Designing a nanobody against an AlpA family phage regulatory protein

This site on the Variovorax AlpA family phage regulatory protein poses a mixed chemical problem: hydrophobic side chains lie beside charged loops and exposed backbone, so a binder must cover greasy surface without stranding polar groups. All structures and outcomes here are computed, with rankings drawn from predictions of the interface rather than binding measurements.

Target: MFNSETVHMQAPPVLKAAPGDRFLRIQEVERRVCLKKSAIYARMSAGKFPRSVSLGRRCTVWLKSSIDAWIVEQVDSANGVNARSPKLTETQASEV

Starting nanobody: EVQLVESGGGLVQPGGSLRLSCAASGFSLSNYLMGWFRQAPGQEREFVALILFAEDVSDYEDSAKGRFTISRDNAKNTVYLQMNSLKPEDTGVYFCAALSISPQTMTDFQYWGQGTQVTVSS

The two are predicted to dock like this:
């Protein structure tokens, strides 16, 4: 059974705080990603959208940084199915 | 191991103030999202305030904005909720909760304190 090894690079952007971050509610997420709430939750169920933090049955937030990373990834994918950044980018960036 | 202990609850008159504390032991809060929640009798638990501990970034439920302030103290590994202009509607048990921020983890709060009672009575 394939666990994190095989799907690591294909997992949605993870919940990771960044300097200058903030919380986004569903209305602002809809605006930023140009998707309606139903499409957002469908993508989340399929593992194709950043995970949210549940604050209760009727209250959910996302980290802005998670949404921003997902948007960038979508733009890269729109240039082609294999437009995802190679691992070189990560390795080259941390030469120090 | 991981333990959250709330304190600072009590009985106050409308318009009064209380400061709640949530002390964490067994772990550092620096990699955690912390929240305050409250539950009135017969009601569902509701979100009050949220803080990204390392970044000191916060958010509030609409009814708490302008009246409540969530804050943190790194040295004491503690989160606070300063509650001003308290109303009877603020009455309930207040819970502190923690969620580890990491790749691939669930995004529901993992650790909960036992709660501290806040009663705002006229």
């Amino acid at each position: 059974m394939f666990n994190s090894e095989t799907v690591h690079m294909q997992a949605p952007p993870v919940l990771k705080a960044a300097p200058g971050d903030r919380f986004l509610r569903i209305q602002e997420v809809e605006r930023r990603v140009c998707l309606k709430k139903s499409a957002i939750y469908a993508r989340m169920s399929a593992g194709k959208f950043p995970r949210s933090v549940s604050l209760g049955r009727r209250c959910t937030v996302w980290l802005k940084s998670s949404i921003d990373a997902w948007i960038v990834e979508q733009v890269d994918s729109a240039n082609g199915v294999n437009a995802r950044s190679p691992k070189l980018t990560e390795t080259q960036a941390s030469e120090v | 191991e991981v333990q959250l202990v709330e304190s600072g609850g009590g009985l106050v008159q409308p318009g009064g103030s209380l400061r709640l504390s949530c002390a964490a032991s067994g772990f550092s809060l620096s990699n955690y999202l912390m929240g305050w929640f409250r539950q009135a009798p017969g009601q569902e638990r509701e979100f009050v305030a949220l803080i990204l501990f390392a970044e000191d970034v916060s958010d509030y439920e609409d009814s708490a904005k302008g009246r409540f302030t969530i804050s943190r103290d790194n040295a004491k590994n503690t989160v606070y909720l300063q509650m001003n202009s308290l109303k009877p509607e603020d009455t309930g048990v207040y819970f502190c909760a923690a969620l580890s921020i990491s790749p691939q983890t669930m995004t529901d709060f993992q650790y909960w304190g036992q709660g501290t009672q806040v009663t705002v009575s006229s």

Numbering is sequential along each chain, not by an antibody scheme. Initially, binder L33, F37, F47, L50, L99 and F109 cover target F23, V53 and L55, while binder E44 and D59 pair with target R57 and R25, respectively. Each candidate changes the parent, meaning the best nanobody so far.

Candidate 1 combines A54->D with T107->S and ranks far lower. In the parent, A54 has no stable contact, while T107 rests against target R51 and S52 and shares a backbone hydrogen bond with target S54. The candidate cannot be placed reliably, so the new charge and the missing methyl both remain suspects.

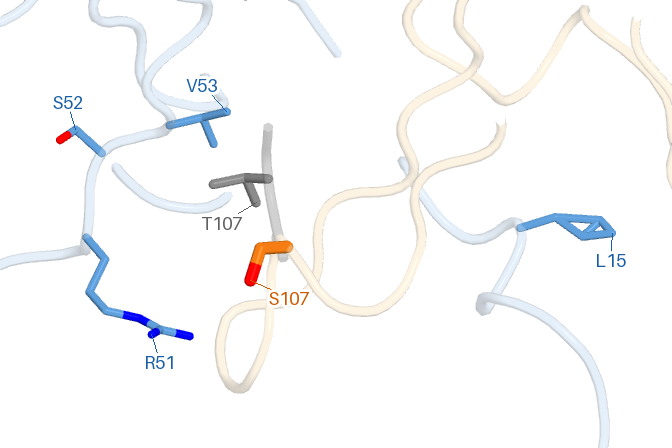
T107->S beside target L15, R51, S52 and V53, with the old side chain gray, the new one orange and target residues blue. Only one of the repeated predictions is pictured each time, with dashes for its possible hydrogen bonds; the discussion ignores those that don't recur across predictions.

Candidate 2, L33->H with D108->K, is a far poorer predicted binder. L33 in CDR1 touches target F23 and V53, whereas D108 only grazes target S54. No dependable pose emerges. Polar histidine may suit that greasy patch badly, though the charge reversal could also matter.

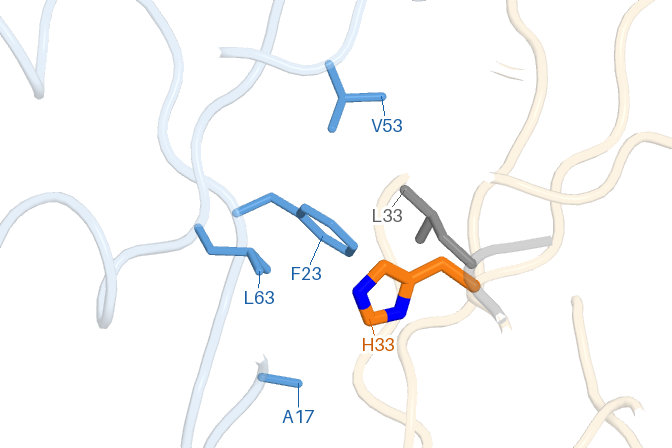
L33->H overlaid on the parent's pose, with target A17, F23, V53 and L63.

Candidate 3 makes I101->T and P103->I in CDR3, and predicted affinity rises. T101 keeps the packing against target L15 and adds a hydrogen bond between their backbones. I103 has no lasting contact, where proline brushed target V14. Removing proline may let the loop settle into that bond, but neither change is tested alone. This becomes the parent.

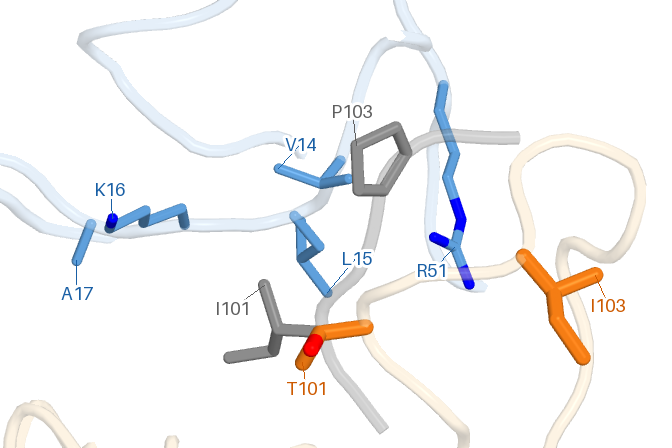
I101->T and P103->I near target V14, L15, K16, A17 and R51.

With E55->N and T107->S, candidate 4 ranks lower. Binder E55 lies against target A17, which asparagine hardly reaches. Serine loses both of T107's contacts, the packing with target S52 and the backbone bond to target S54. Threonine's branching may help hold that backbone extended.

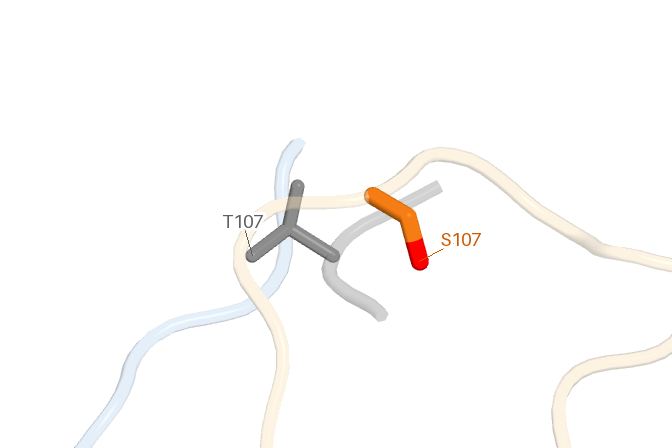
T107->S, with the parent overlaid on the new pose and no target residue close enough to draw.

Candidate 5 introduces S30->D and S100->D, leaving predicted affinity about the same. Binder position 30 stays off the interface, while D100 and T101 gain backbone hydrogen bonds to target R51. The extra bonds bring no evident benefit, and the parent stays.

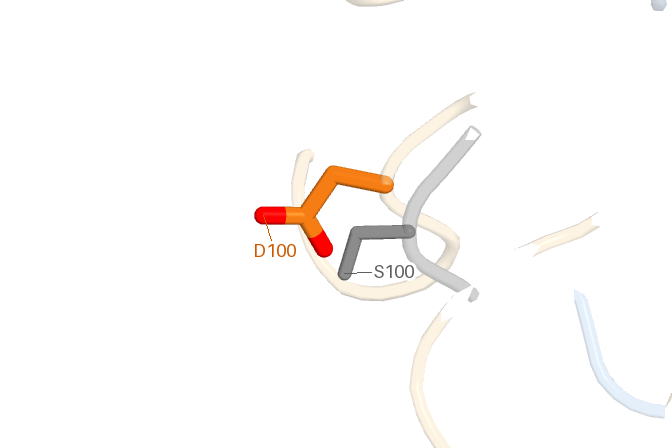
S100->D, with no target residue close enough to draw.

In candidate 6, L52->G and S102->N together are predicted to be very harmful. L52 in CDR2 contacts target A17 and L63, while S102 merely skims target V14. Glycine removes a hydrophobic side chain and loosens the backbone, a plausible cause, but there is no trustworthy pose to inspect.

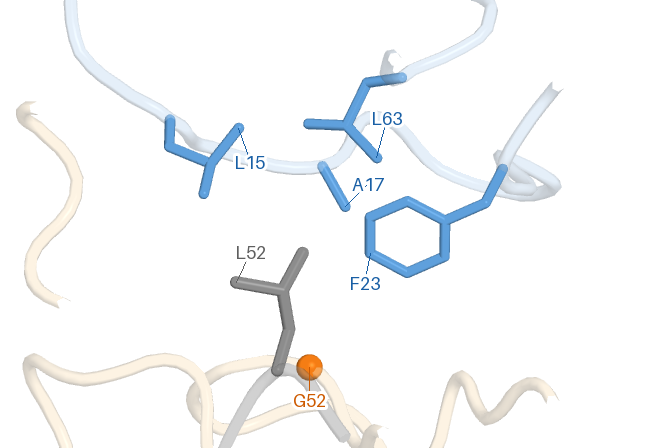
L52->G overlaid on the parent's pose, with target L15, A17, F23 and L63.

Candidate 7 carries D59->Y and T101->F and is a poorer predicted binder. Tyrosine keeps contact with target F23 and reaches target L55 and V61, but trades the salt bridge to target R25 for packing and a hydrogen bond. Binder Y60 loses its backbone bond to that arginine. F101 still touches target L15, without the backbone bond. Added packing apparently cannot repay these polar losses.

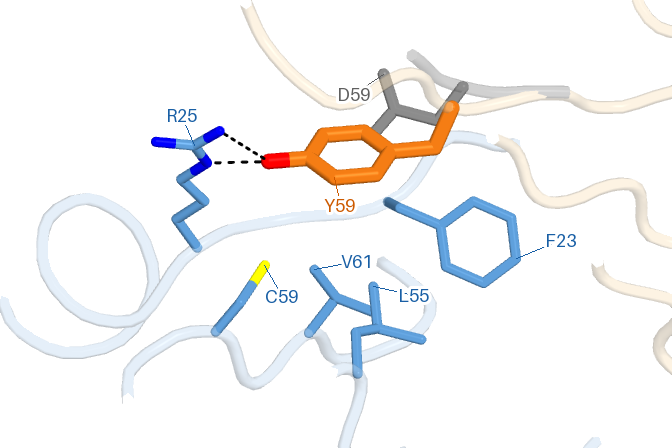
D59->Y among target F23, R25, L55, C59 and V61.

Candidate 8 pairs L50->K with F109->Y, and predicted affinity falls sharply. Binder L50 covers target F23 and L55, and binder F109 covers target V53 and L55. No reliable complex is predicted. Burying a charge or a hydroxyl on this patch is probably costly.

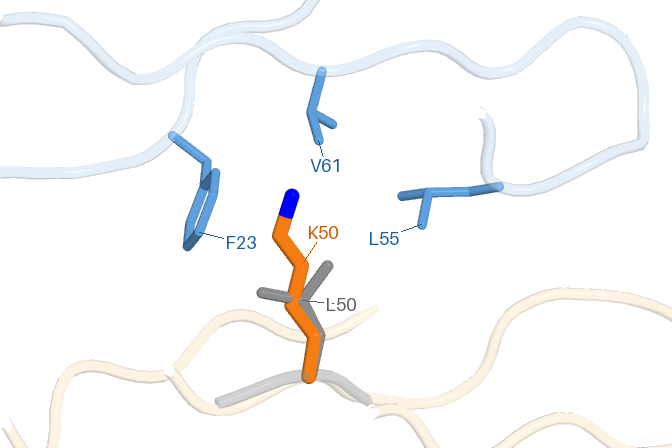
L50->K overlaid on the parent's pose, with target F23, L55 and V61.

Candidate 9, V57->L with Q104->P, ranks higher. Where valine touches only target F23, the longer leucine also reaches target D21 and R22. Proline keeps glutamine's contact with target P13 and may stiffen CDR3. Binder L52 and E55 pick up target K16, and the T101 backbone bonds to target R51. Reach, rigidity or both could be responsible, and both changes pass into the new parent.

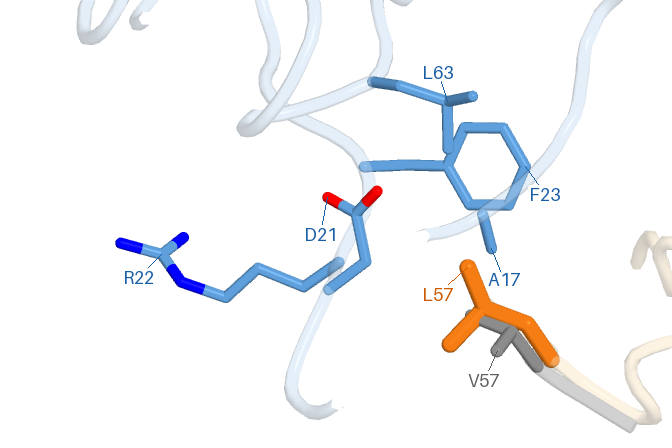
V57->L near target A17, D21, R22, F23 and L63.

For candidate 10, E55->G and I103->P lower predicted affinity. Glycine gives up nearly all of E55's packing against target K16 and A17. Position 103 loses the backbone bond it now makes to target R51, and its proline takes over target P13 from binder P104. Either loss could explain the drop.

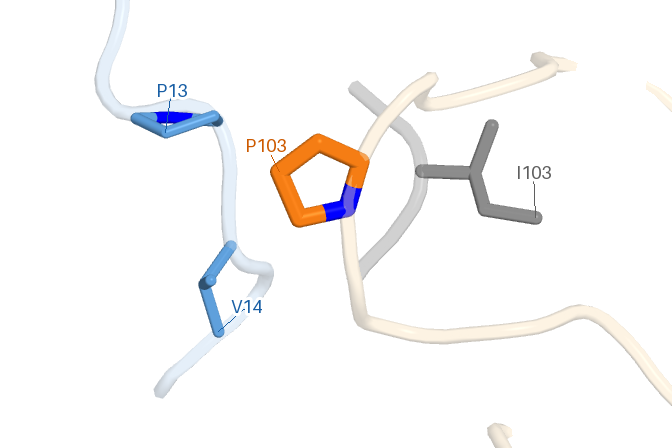
I103->P beside target P13 and V14.

Candidate 11 has D59->I and L99->V and ranks far below the parent. Isoleucine still touches target F23 but cannot form the salt bridge to target R25, and the shorter valine loses target V53. The cost may come from charge pairing, hydrophobic reach or both.

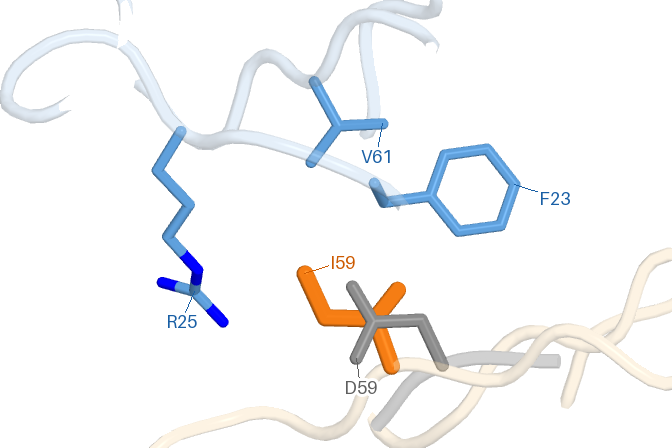
D59->I near target F23, R25 and V61.

L99->D and F109->Q make candidate 12 a much poorer predicted binder. Both original side chains lie against target V53, and neither polar replacement does. The pose shifts, separating binder E44 from target R57 and binder F47 from target L55. This hydrophobic pair seems to help seat the whole nanobody.

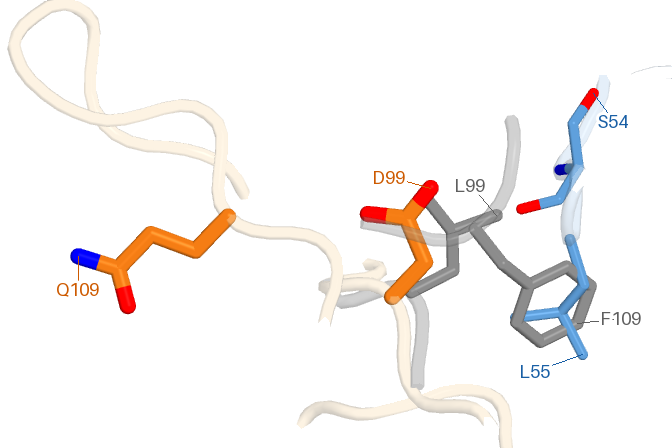
L99->D and F109->Q near target S54 and L55, with the parent overlaid on the new pose.

Candidate 13 combines I103->A with T107->S, a pair predicted to be harmful. Alanine preserves the backbone bond to target R51, but serine again loses the packing with target S52 and the bond to target S54. New contacts from binder T105 and M106 evidently do not compensate. Suspicion of serine grows, although it never appears alone.

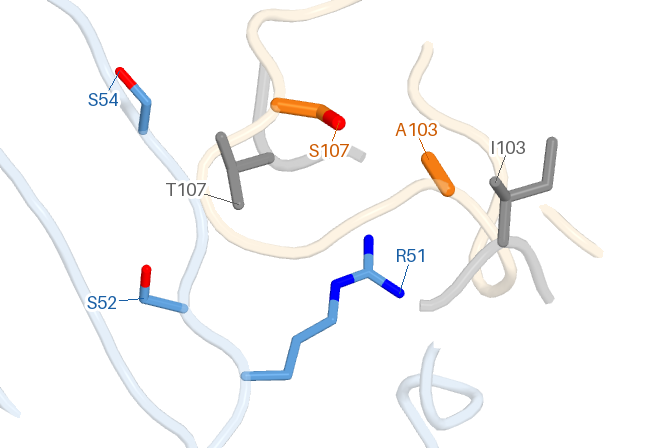
I103->A and T107->S beside target R51, S52 and S54.

With L50->V and L99->W in candidate 14, predicted affinity falls steeply. Valine retains target L55 but no longer reaches target F23. Tryptophan, like leucine, touches target V53 and finds no new partner. Its bulk may disturb CDR3, where P104 and M106 lose contacts.

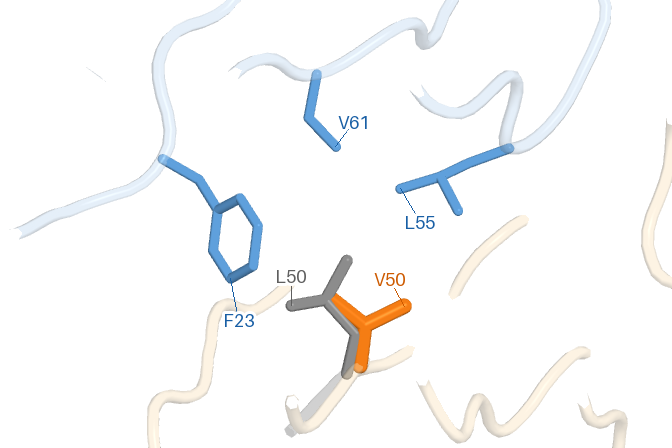
L50->V near target F23, L55 and V61.

Candidate 15, L50->R with S100->T, ranks far lower and has no credible pose. In the parent, L50 covers target F23 and L55, and the S100 backbone bonds to target R51. As with lysine, charge on the hydrophobic patch is a likely problem, though threonine's share is unknown.

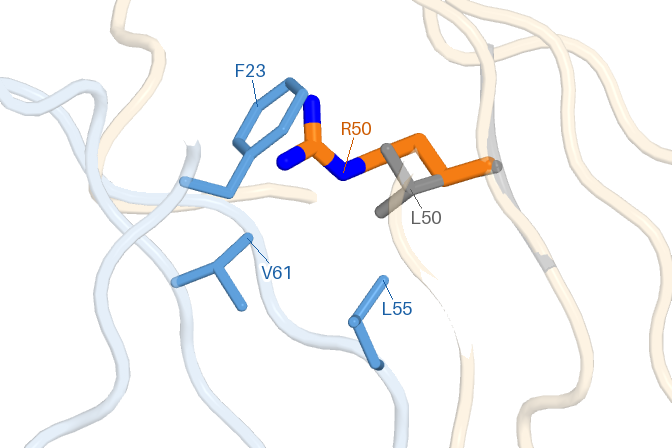
L50->R overlaid on the parent's pose, with target F23, L55 and V61.

Candidate 16 brings together E55->N and S100->D and is a poorer predicted binder. D100 keeps serine's backbone bond to target R51, while N55 loses target K16 and only brushes target A17. Since S100->D was part of a harmless pair on an earlier parent, losing glutamate is the likelier cause.

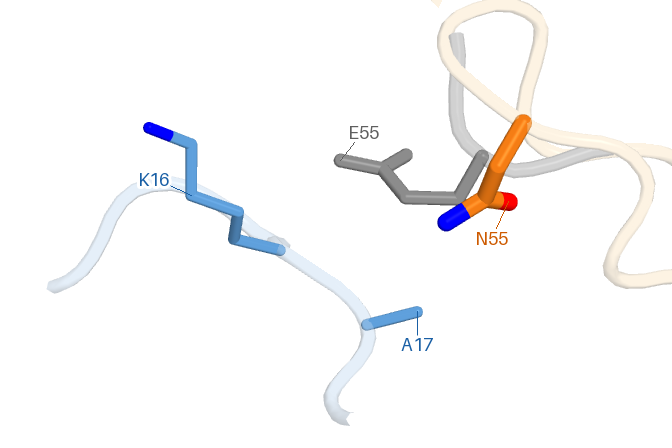
E55->N beside target K16 and A17.

In candidate 17, S28->N and P104->L are predicted to be strongly harmful. Binder position 28 makes no stable contact either way. Leucine keeps target P13 and adds target P12 and a backbone bond to target R51. However, binder L52 and E55 lose target K16, and binder S100 loses its bond to target R51. Proline may organize the loop, but the contacts do not explain so large a fall.

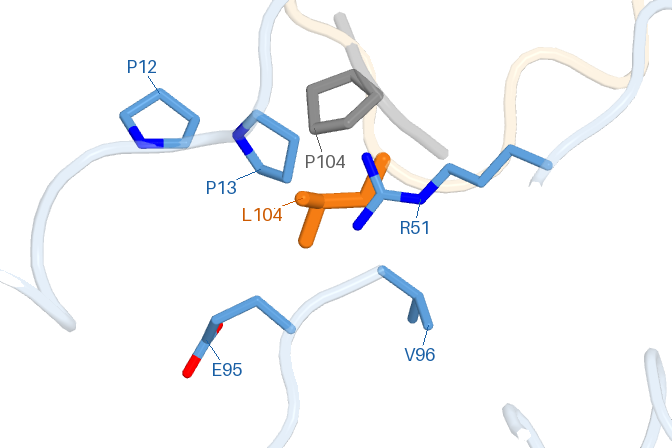
P104->L with target P12, P13, R51, E95 and V96.

The best design overall is candidate 9, carrying V57->L, I101->T, P103->I and Q104->P. It ranks far above the start, with moderate confidence in its predicted interface.

Final nanobody: EVQLVESGGGLVQPGGSLRLSCAASGFSLSNYLMGWFRQAPGQEREFVALILFAEDLSDYEDSAKGRFTISRDNAKNTVYLQMNSLKPEDTGVYFCAALSTSIPTMTDFQYWGQGTQVTVSS

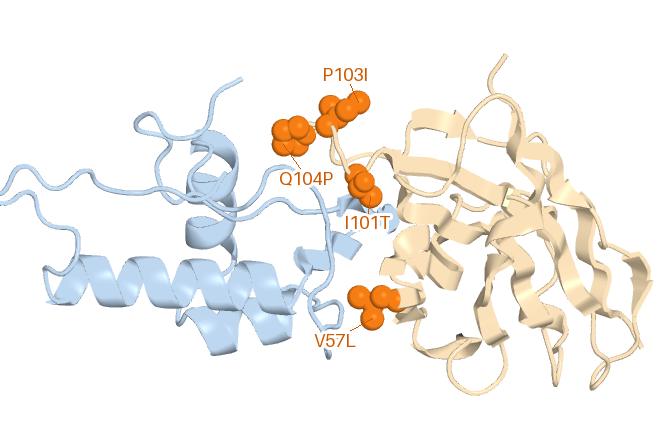
The final complex, with the target pale blue, the binder pale orange and side chains that differ from the start as orange spheres.

The predictions favor a hydrophobic center over target F23, V53 and L55, supplied by binder leucines 33, 50 and 99 and phenylalanines 37, 47 and 109. Around it, they favor acidic binder E44 and D59 facing the target's arginines, and side chains with enough reach, binder L52, E55 and L57, along the target stretch from L15 to F23. In CDR3, backbone placement appears important: T101 pairs with target L15, T107 pairs with target S54, several backbone groups engage target R51, and P104 rests on target P13.

Because changes come in pairs, preferences at single positions remain inferences. With that caution, the predictions argue against putting charged or polar groups in the center, shortening binder positions 50, 52, 55, 99 or 107, and trading the D59 salt bridge or the P104 ring for more hydrophobic bulk.